# Mutating a minibinder against PTS fructose transporter subunit IIA

The target is PTS fructose transporter subunit IIA from Bacilli.

Target sequence: MEMKEFLSEYLVDLNLNAKTKEEAITKLCQRLYDNGCIKSVKEFVADVYEREEEGETGIGQDVAIPHGKSENVIKTSLAIGRTETIDWEGEKHQPVEIIILFAVRLVDNTSVHLKLLSQVASKLGNDDVLEQLKSAKLPSEVIDLFIN

Starting minibinder: NNEDREEYFRALVRVILRMLDLEELEELEEYFEEELEELEREEREEEEEDEELEEELEITKYFLEVIPEILEERLEARRRRRRRQQ

The two are predicted to dock like this:
């Protein structure tokens, strides 16, 4: 299992142009749908909001990592968006400009899911990665941050 | 500053761990326990400081500190679900 199996330039939108949390999540779900990764935009958005009710996904430094794990996911994937700063809502109202949406299949074994999360967490703990996510010009630059 | 960076890392770890169910959290804890043993062995074998090794140790220890907290949160959520069904 390698990180590149979950990443695609077509799942990166460096000009998401979202004004609200819901719009950002919906646009990333649309990209997932357009690329065969989920079965339904509306249903997967609901799956993501179910997880948002369990805990806020804003992590600081203008980053949020919302998550959906359900039967609506055809292929485990990351959808990554950058937008002008929006309110991630909830109790903290964190400002967010980078959204990394996890779409995870129910049937993926524990090893695959854990390796994906561990590798993403490791990259997001690196200040240089965070800076480059905010300044990248091309989707391929974003992909390279996670596979190298 | 250090307080902002530490708070960011704590939030990151918590959100990631909340994506996991109980079995996944227990498996991840075991994984990090094994990783810690390997990293500590490498540290004892190094004669000079290695910044990458120290960073990996710090990250691993942080995950192991937080996982028990998230396990408790998951157990509480399970208890709340059972109470609502009654």
């Amino acid at each position: 299992m390698e990180m590149k199996e979950f990443l695609s330039e077509y799942l990166v939108d460096l000009n998401l142009n979202a004004k609200t949390k819901e719009e950002a999540i919906t646009k990333l779900c649309q990209r997932l749908y357009d690329n065969g990764c989920i079965k339904s935009v509306k249903e997967f958005v609901a799956d993501v909001y179910e997880r948002e009710e369990e805990g806020e996904t804003g992590i600081g430094q203008d980053v949020a990592i919302p998550h959906g794990k359900s039967e609506n996911v055809i292929k485990t994937s990351l959808a990554i968006g950058r937008t002008e700063t929006i309110d991630w809502e909830g109790e903290k109202h964190q400002p967010v400009e980078i959204i990394i949406l996890f779409a995870v299949r129910l049937v993926d074994n524990t090893s695959v899911h854990l390796k994906l999360l561990s590798q993403v967490a490791s990259k997001l703990g690196n200040d240089d990665v965070l800076e480059q996510l905010k300044s990248a010009k091309l989707p391929s630059e974003v992909i390279d941050l996670f596979i190298n | 500053n250090n307080e902002d960076r530490e708070e960011y890392f704590r939030a990151l770890v918590r959100v990631i761990l909340r994506m996991l169910d109980l079995e996944e959290l227990e498996e991840l804890e075991e994984y990090f326990e094994e990783e810690l043993e390997e990293l500590e062995r490498e540290e004892r074998e190094e004669e000079e400081e290695d910044e990458e090794l120290e960073e990996e140790l710090e990250i691993t220890k942080y995950f192991l500190e937080v996982i028990p907290e998230i396990l408790e949160e998951r157990l509480e959520a399970r208890r709340r679900r059972r109470r609502r069904q009654q």

All structures and outcomes here are computed predictions, and none has been tested by experiment.

## Around the target's Thr110 and Leu117

What does Glu27Gln do in the binder's second helix, where the glutamate rests against the target's Thr110?

Prediction: The mutation is predicted to be tolerated, and the starting sequence remains the working design. Gln27 hydrogen bonds to Thr110, apparently an even trade for the old contact.

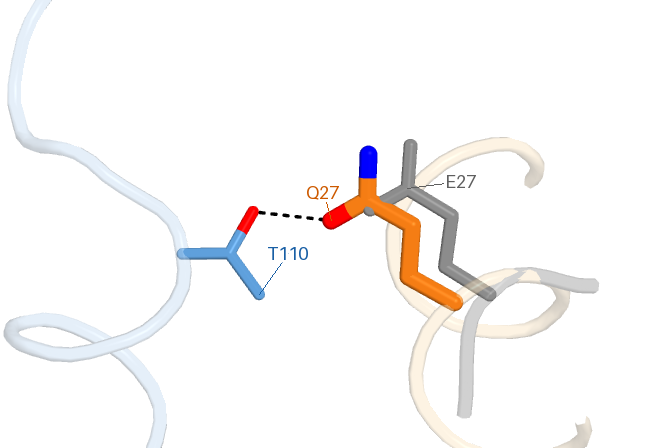
Glu27Gln beside Thr110, with the old binder overlaid on the new pose, the old side chain gray, the new one orange and target residues blue. The close-ups each come from a single predicted structure, whose polar contacts are dashed; the description keeps to bonds found in a majority of the models.

Ile16, in the binder's first helix, packs against the target's Ile65, Leu117 and Ala121. What follows from Ile16Lys?

Prediction: The modelled interaction gets weaker, so Ile16 stays. The variant has no reliable pose, probably because burying a charge among these nonpolar side chains is costly.

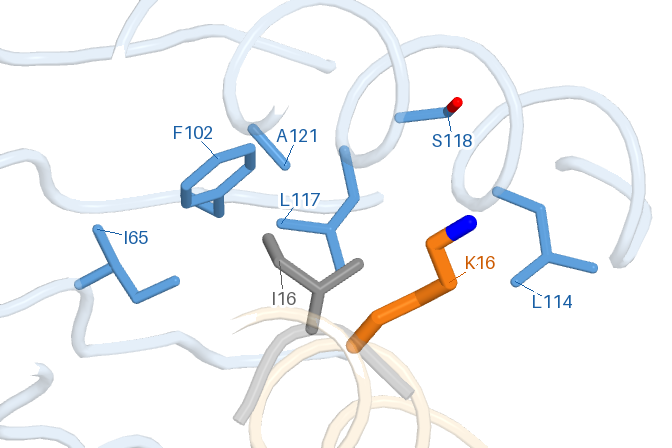
Ile16Lys with the target's Ile65, Phe102, Leu117 and Ala121.

What about Ile16Val together with Glu24Thr? Besides that same isoleucine, this replaces a second-helix glutamate that forms a salt bridge with the target's Lys69, hydrogen bonds to His113 and touches Thr110.

Prediction: Predicted affinity is about the same, and neither mutation is kept. Val16 only grazes Leu117 and Ala121, while Thr24 packs against Thr110 and hydrogen bonds to it. The binder's Met19 loses a backbone hydrogen bond to the target's Arg51. The contacts leave it unclear why these losses cost so little.

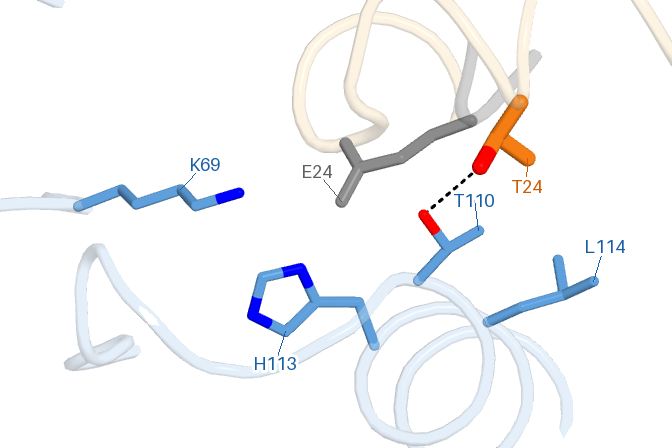
Glu24Thr with the target's Lys69, Thr110, His113 and Leu114.

## Around the target's Arg51 and Ile65

Arg74, in the binder's third helix, forms a salt bridge with the target's Glu54 but also lies near the positive charge of its Arg51. How does Arg74Glu fare?

Prediction: This variant is predicted to bind better and becomes the working design. Glu74 makes no lasting contact, but elsewhere the binder's Phe32 meets the target's Ser118, Phe63 meets Ala121, and Glu55 hydrogen bonds to Asn126. Relief from repulsion by Arg51 may outweigh the lost bridge and let the binder settle more closely.

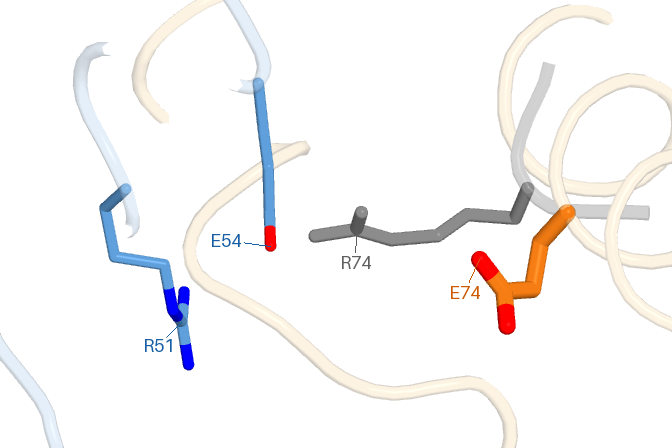
Arg74Glu with the target's Arg51 and Glu54.

What happens with Val15Phe and Glu55Ser combined? The first-helix valine packs against the target's Thr57, Ile59 and Ile65, and the glutamate supplies that hydrogen bond to Asn126.

Prediction: Predicted binding is far weaker, and both mutations are dropped. No trustworthy pose emerges. A phenyl ring may be too bulky for the valine's space, but shortening residue 55 could also contribute.

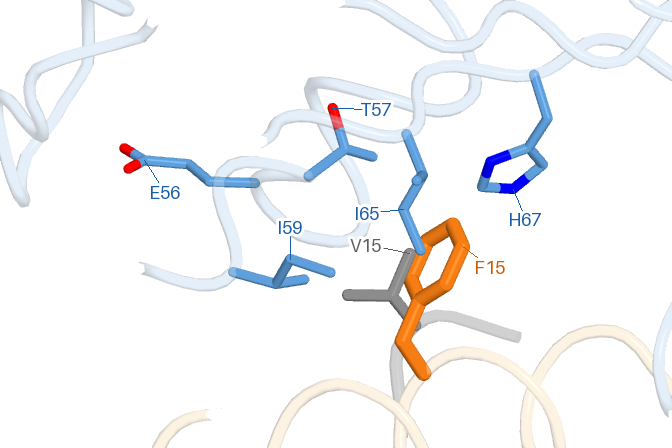
Val15Phe with the target's Thr57, Ile59, Ile65 and His67.

The binder's first-helix Arg18 now only brushes the target's Arg51, Glu54 and His67. What is the effect of Arg18Gln?

Prediction: The modelled interaction gets stronger, and Gln18 joins the working design. It hydrogen bonds to Arg51, although the binder's Ile16 loses touch with the target's Ile65. A neutral amide may suit the neighboring positive charge in this particular design.

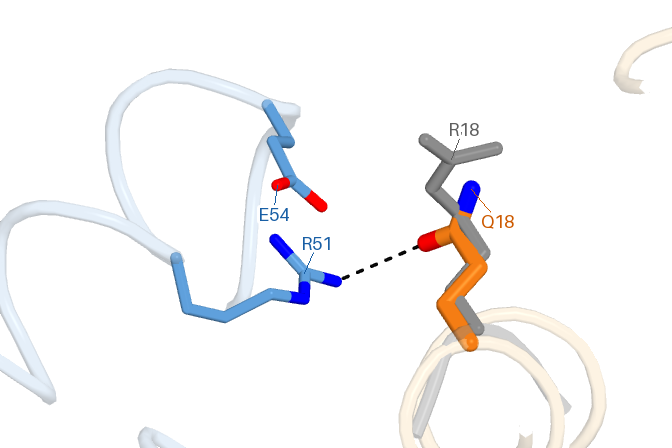
Arg18Gln with the target's Arg51 and Glu54.

How does the binder respond to Ile16Leu with Glu56Lys? Ile16 now packs only against the target's Leu117, and the binder's third-helix Glu56 has no consistent partner on the target.

Prediction: The pair is predicted to be advantageous, and both are carried forward. Leu16 reaches the target's Ile65, Phe102, Leu117 and Ala121, and the binder's Met19 gains a backbone hydrogen bond to the target's Lys69. Lys56 makes no stable contact. Leucine, branching farther from the backbone, plausibly fills this hydrophobic patch better, though the two mutations' effects cannot be separated.

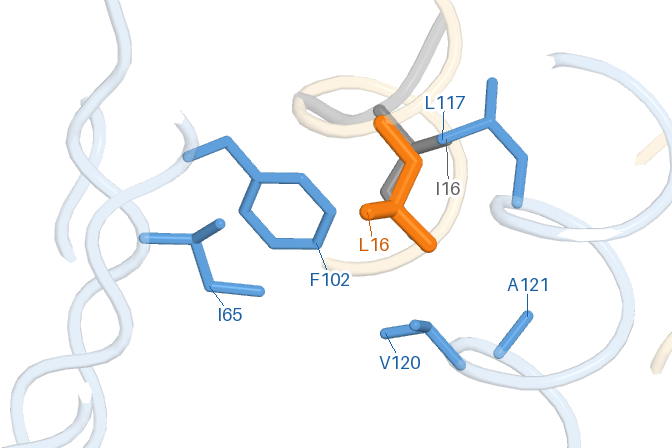
Ile16Leu with the target's Ile65, Phe102, Leu117, Val120 and Ala121.

What comes of Phe9Leu plus Gln18His, both in the first helix? Phe9 lies against the target's Gly125, while Gln18 now makes only glancing contact with its Arg51 and His67.

Prediction: Predicted binding hardly moves, so the working design stands. Leu9 and His18 keep the same contacts as their predecessors, which probably explains the result. The binder's Arg5 adds a hydrogen bond to the backbone of Gly125, with no evident benefit.

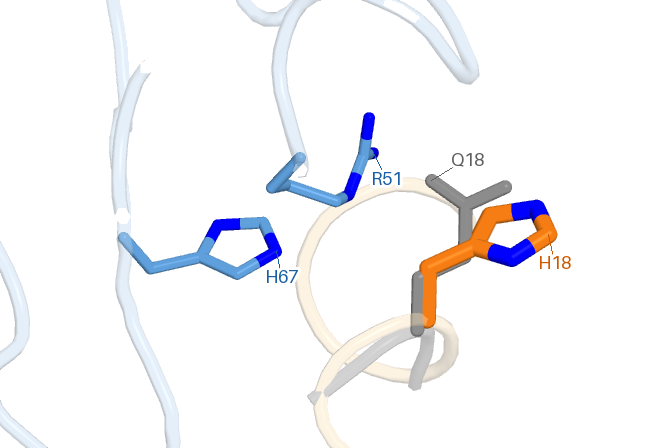
Gln18His with the target's Arg51 and His67.

## Around the target's Leu124 and Ser118

Tyr8, in the binder's first helix, packs against the target's Ile59, Gly60, Gln61, Leu124 and Leu130 and hydrogen bonds to the backbone of Leu124. What does Tyr8Leu do?

Prediction: It is predicted to be severely damaging and is discarded. Leu8 still touches Ile59, Gln61 and Leu130, but loses Gly60, Leu124 and the hydrogen bond. The binder's Arg5 gains contact with the target's Asp127, while the binder's Phe9 and Ile59 leave the target's Gly125 and Ala121, respectively. The pocket seems to need tyrosine's reach and its hydroxyl, or at least one of them.

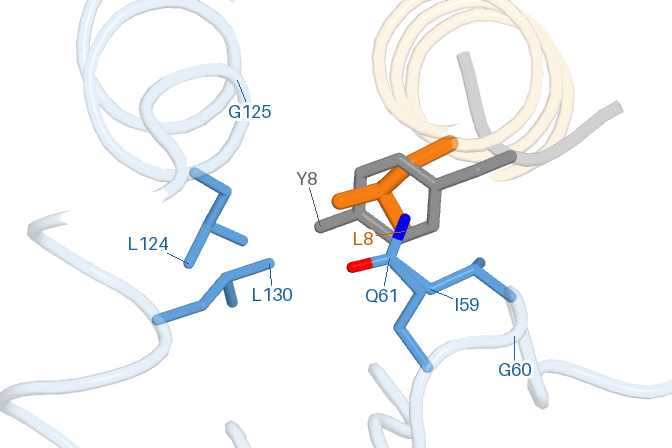
Tyr8Leu with the target's Ile59, Gly60, Gln61, Leu124 and Leu130.

And Tyr31Phe, at a second-helix tyrosine that just skims the target's Ser118?

Prediction: Predicted affinity stays roughly level, and Tyr31 is retained. Phe31 leans against the target's Leu114, suggesting that the ring can pack here and the hydroxyl adds little.

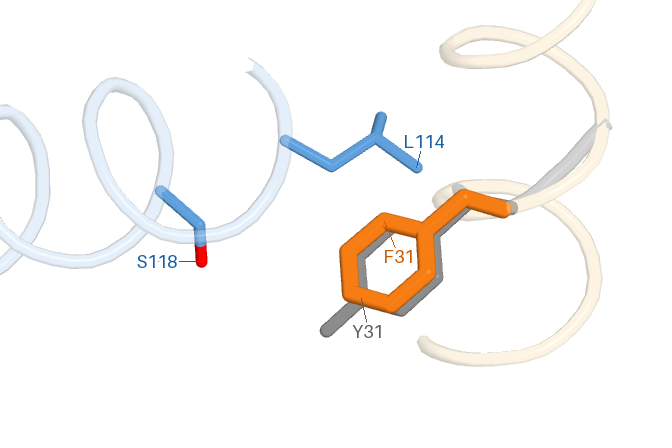
Tyr31Phe with the target's Leu114 and Ser118.

What if Tyr8Ile replaces the tyrosine that sits between the target's 59–61 loop, Leu124 and Leu130, hydrogen bonded to the Leu124 backbone?

Prediction: The variant is predicted to bind much worse, and Tyr8 stays. Its placement on the target is uncertain. Like leucine, isoleucine lacks both ring and hydroxyl, so hydrophobicity alone appears insufficient here.

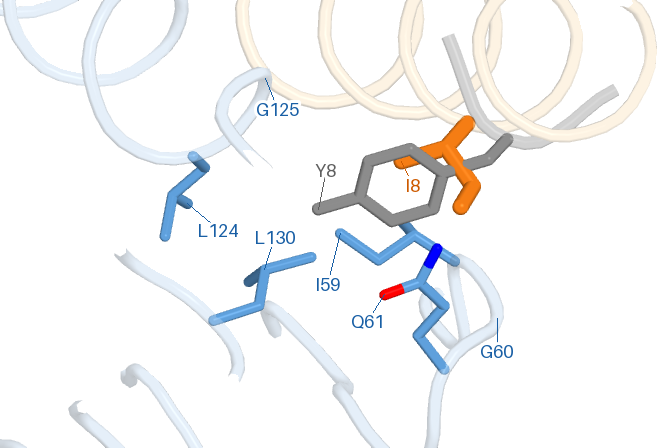
Tyr8Ile with the target's Ile59, Gly60, Gln61, Leu124 and Leu130.

## Around the target's His67 and Leu114

What does Gln18Arg do, restoring the original residue where glutamine lightly touches the target's Arg51 and His67?

Prediction: The reversal is predicted to be tolerated, but is not adopted. Arg18 forms backbone hydrogen bonds with the target's Arg51 and Glu54, while the binder's Leu16 loses the target's Ile65. Glutamine's earlier advantage thus seems to depend on the rest of the design, rather than on charge alone.

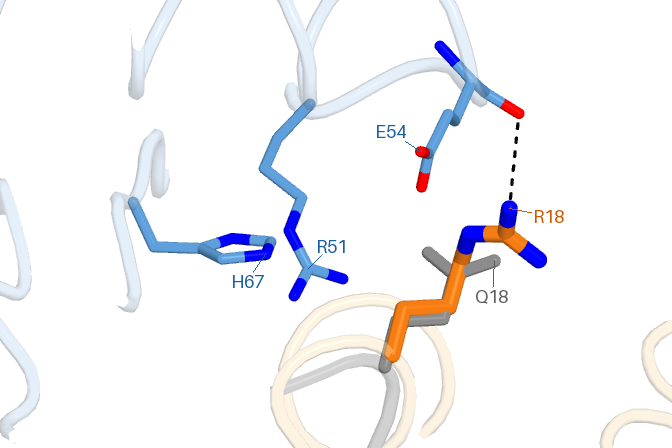
Gln18Arg with the target's Arg51, Glu54 and His67.

Leu28, in the binder's second helix, packs against the target's Leu114. How does Leu28Ser turn out?

Prediction: Predicted affinity is higher, making this the working design. Ser28 still touches Leu114, and the binder's loop residue Leu20 now packs there too. The binder's Asp21 gains a salt bridge with the target's Lys69, and Glu35 a hydrogen bond to its Ser118. The smaller side chain may let the helix and adjoining loop draw closer.

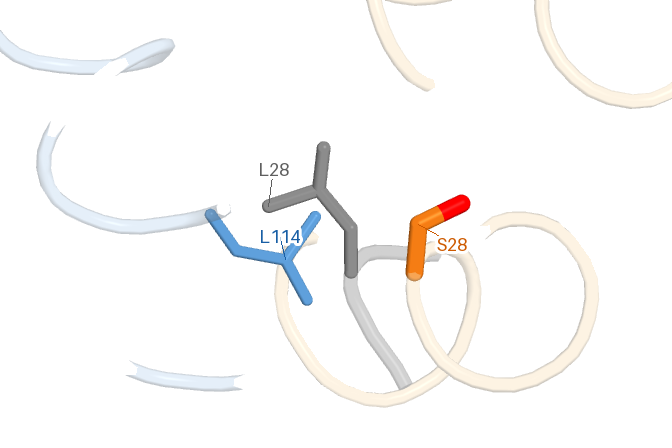
Leu28Ser with the target's Leu114.

## The binder's ends and the target's Thr57

What about Asp4Glu, early in the first helix, where the aspartate has no persistent contact with the target?

Prediction: The modelled interaction is essentially unchanged, and Asp4 remains. Glu4 keeps the charge and likewise finds no partner.

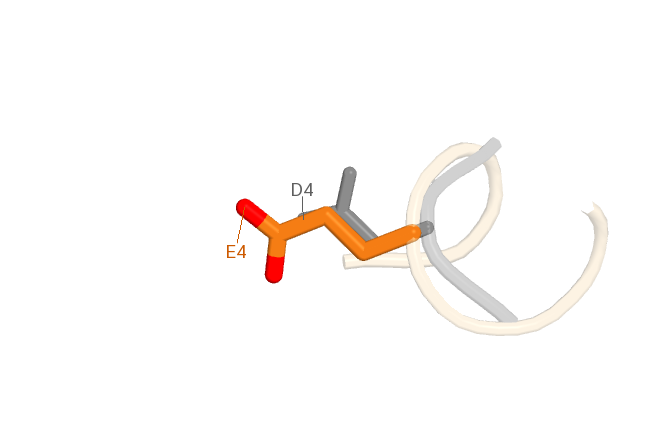
Asp4Glu, with no target residue near enough to draw.

Gln85, at the end of the binder's third helix, also makes no regular contact with the target. What is the effect of Gln85Arg?

Prediction: The mutation is predicted to be neutral and is left out. Arg85 probably lies too far from the target for its charge to matter.

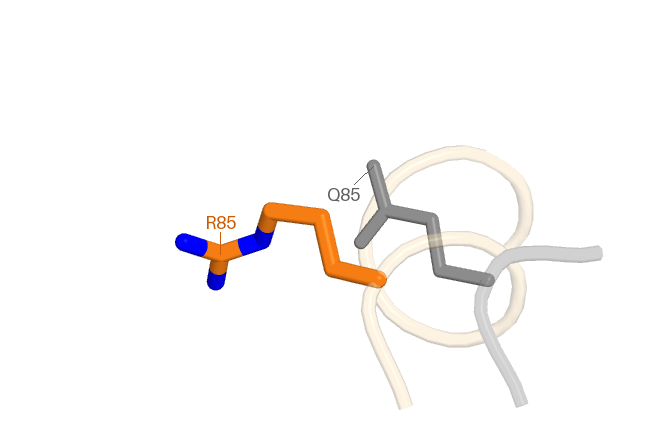
Gln85Arg, with no target residue close by.

What happens when Asn1Gly accompanies Gln85Arg, changing both ends of the binder where neither residue engages the target?

Prediction: Predicted binding is much as before, so neither is kept. Both new residues stay clear of the interface, the likely reason for the flat result.

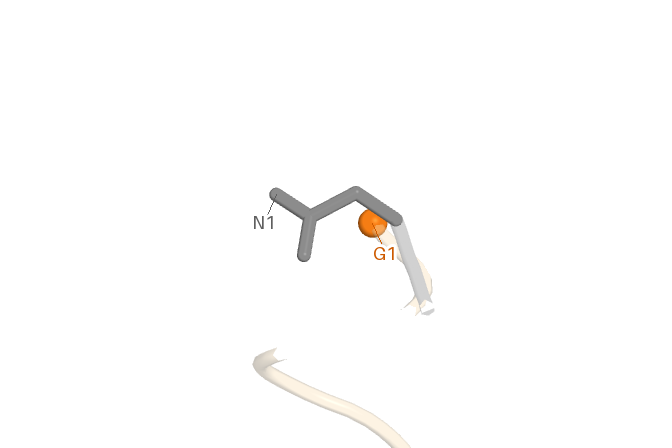
Asn1Gly, with no target residue in range.

How does Val15Ile fare, at the binder valine nestled against the target's Thr57, Ile59 and Ile65?

Prediction: This variant is predicted to bind about equally well, and Val15 stays. Ile15 keeps those contacts and adds the target's His67. There appears to be room for an extra carbon, but little reward for it.

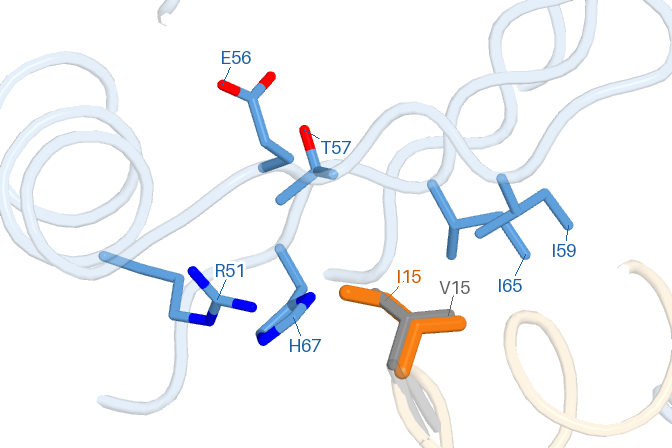
Val15Ile with the target's Thr57, Ile59, Ile65 and His67.

## What this target wants from a binder

The best design carries Ile16Leu, Arg18Gln, Leu28Ser, Glu56Lys and Arg74Glu. Its modelled interface is confident, and it is predicted to bind far better than the start.

Final sequence: NNEDREEYFRALVRVLLQMLDLEELEESEEYFEEELEELEREEREEEEEDEELEEKLEITKYFLEVIPEILEEELEARRRRRRRQQ

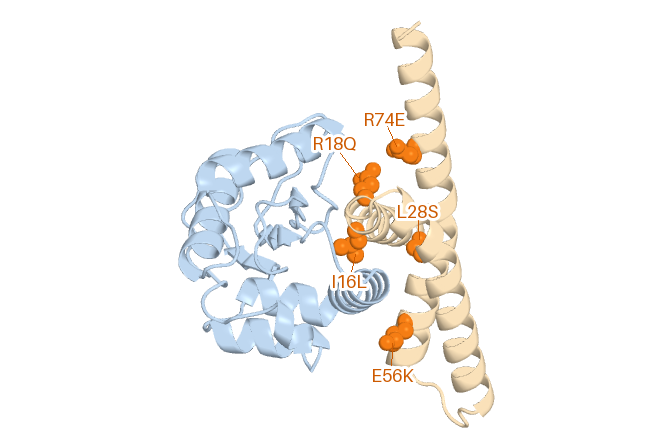
The final complex, with the target pale blue, the binder pale orange and side chains that differ from the start shown as orange spheres.

The predictions favor an interface built on the binder's first helix. Position 8 wants tyrosine, packed beside the target's 59–61 loop and hydrogen bonded to the Leu124 backbone. Position 15 takes valine or isoleucine. Position 16 wants a nonpolar residue, probably leucine, against the target's Ile65, Phe102, Leu117, Val120 and Ala121. The binder's Ala11, Leu12, Met19 and Leu20 extend this hydrophobic face, though they were never varied.

Around that core, the predictions favor serine over leucine at binder position 28, beside the target's Leu114, and glutamate over arginine at 74, near the target's Arg51. Binder positions 18, 27 and 31 accept some variation, and the mutations tried near the chain ends matter little. The binder's Asp21 and Glu24 pair with the target's Lys69, although Glu24 appears replaceable.

The predictions argue against leucine or isoleucine at binder position 8, lysine at 16 and, less certainly, a bulky aromatic ring at 15.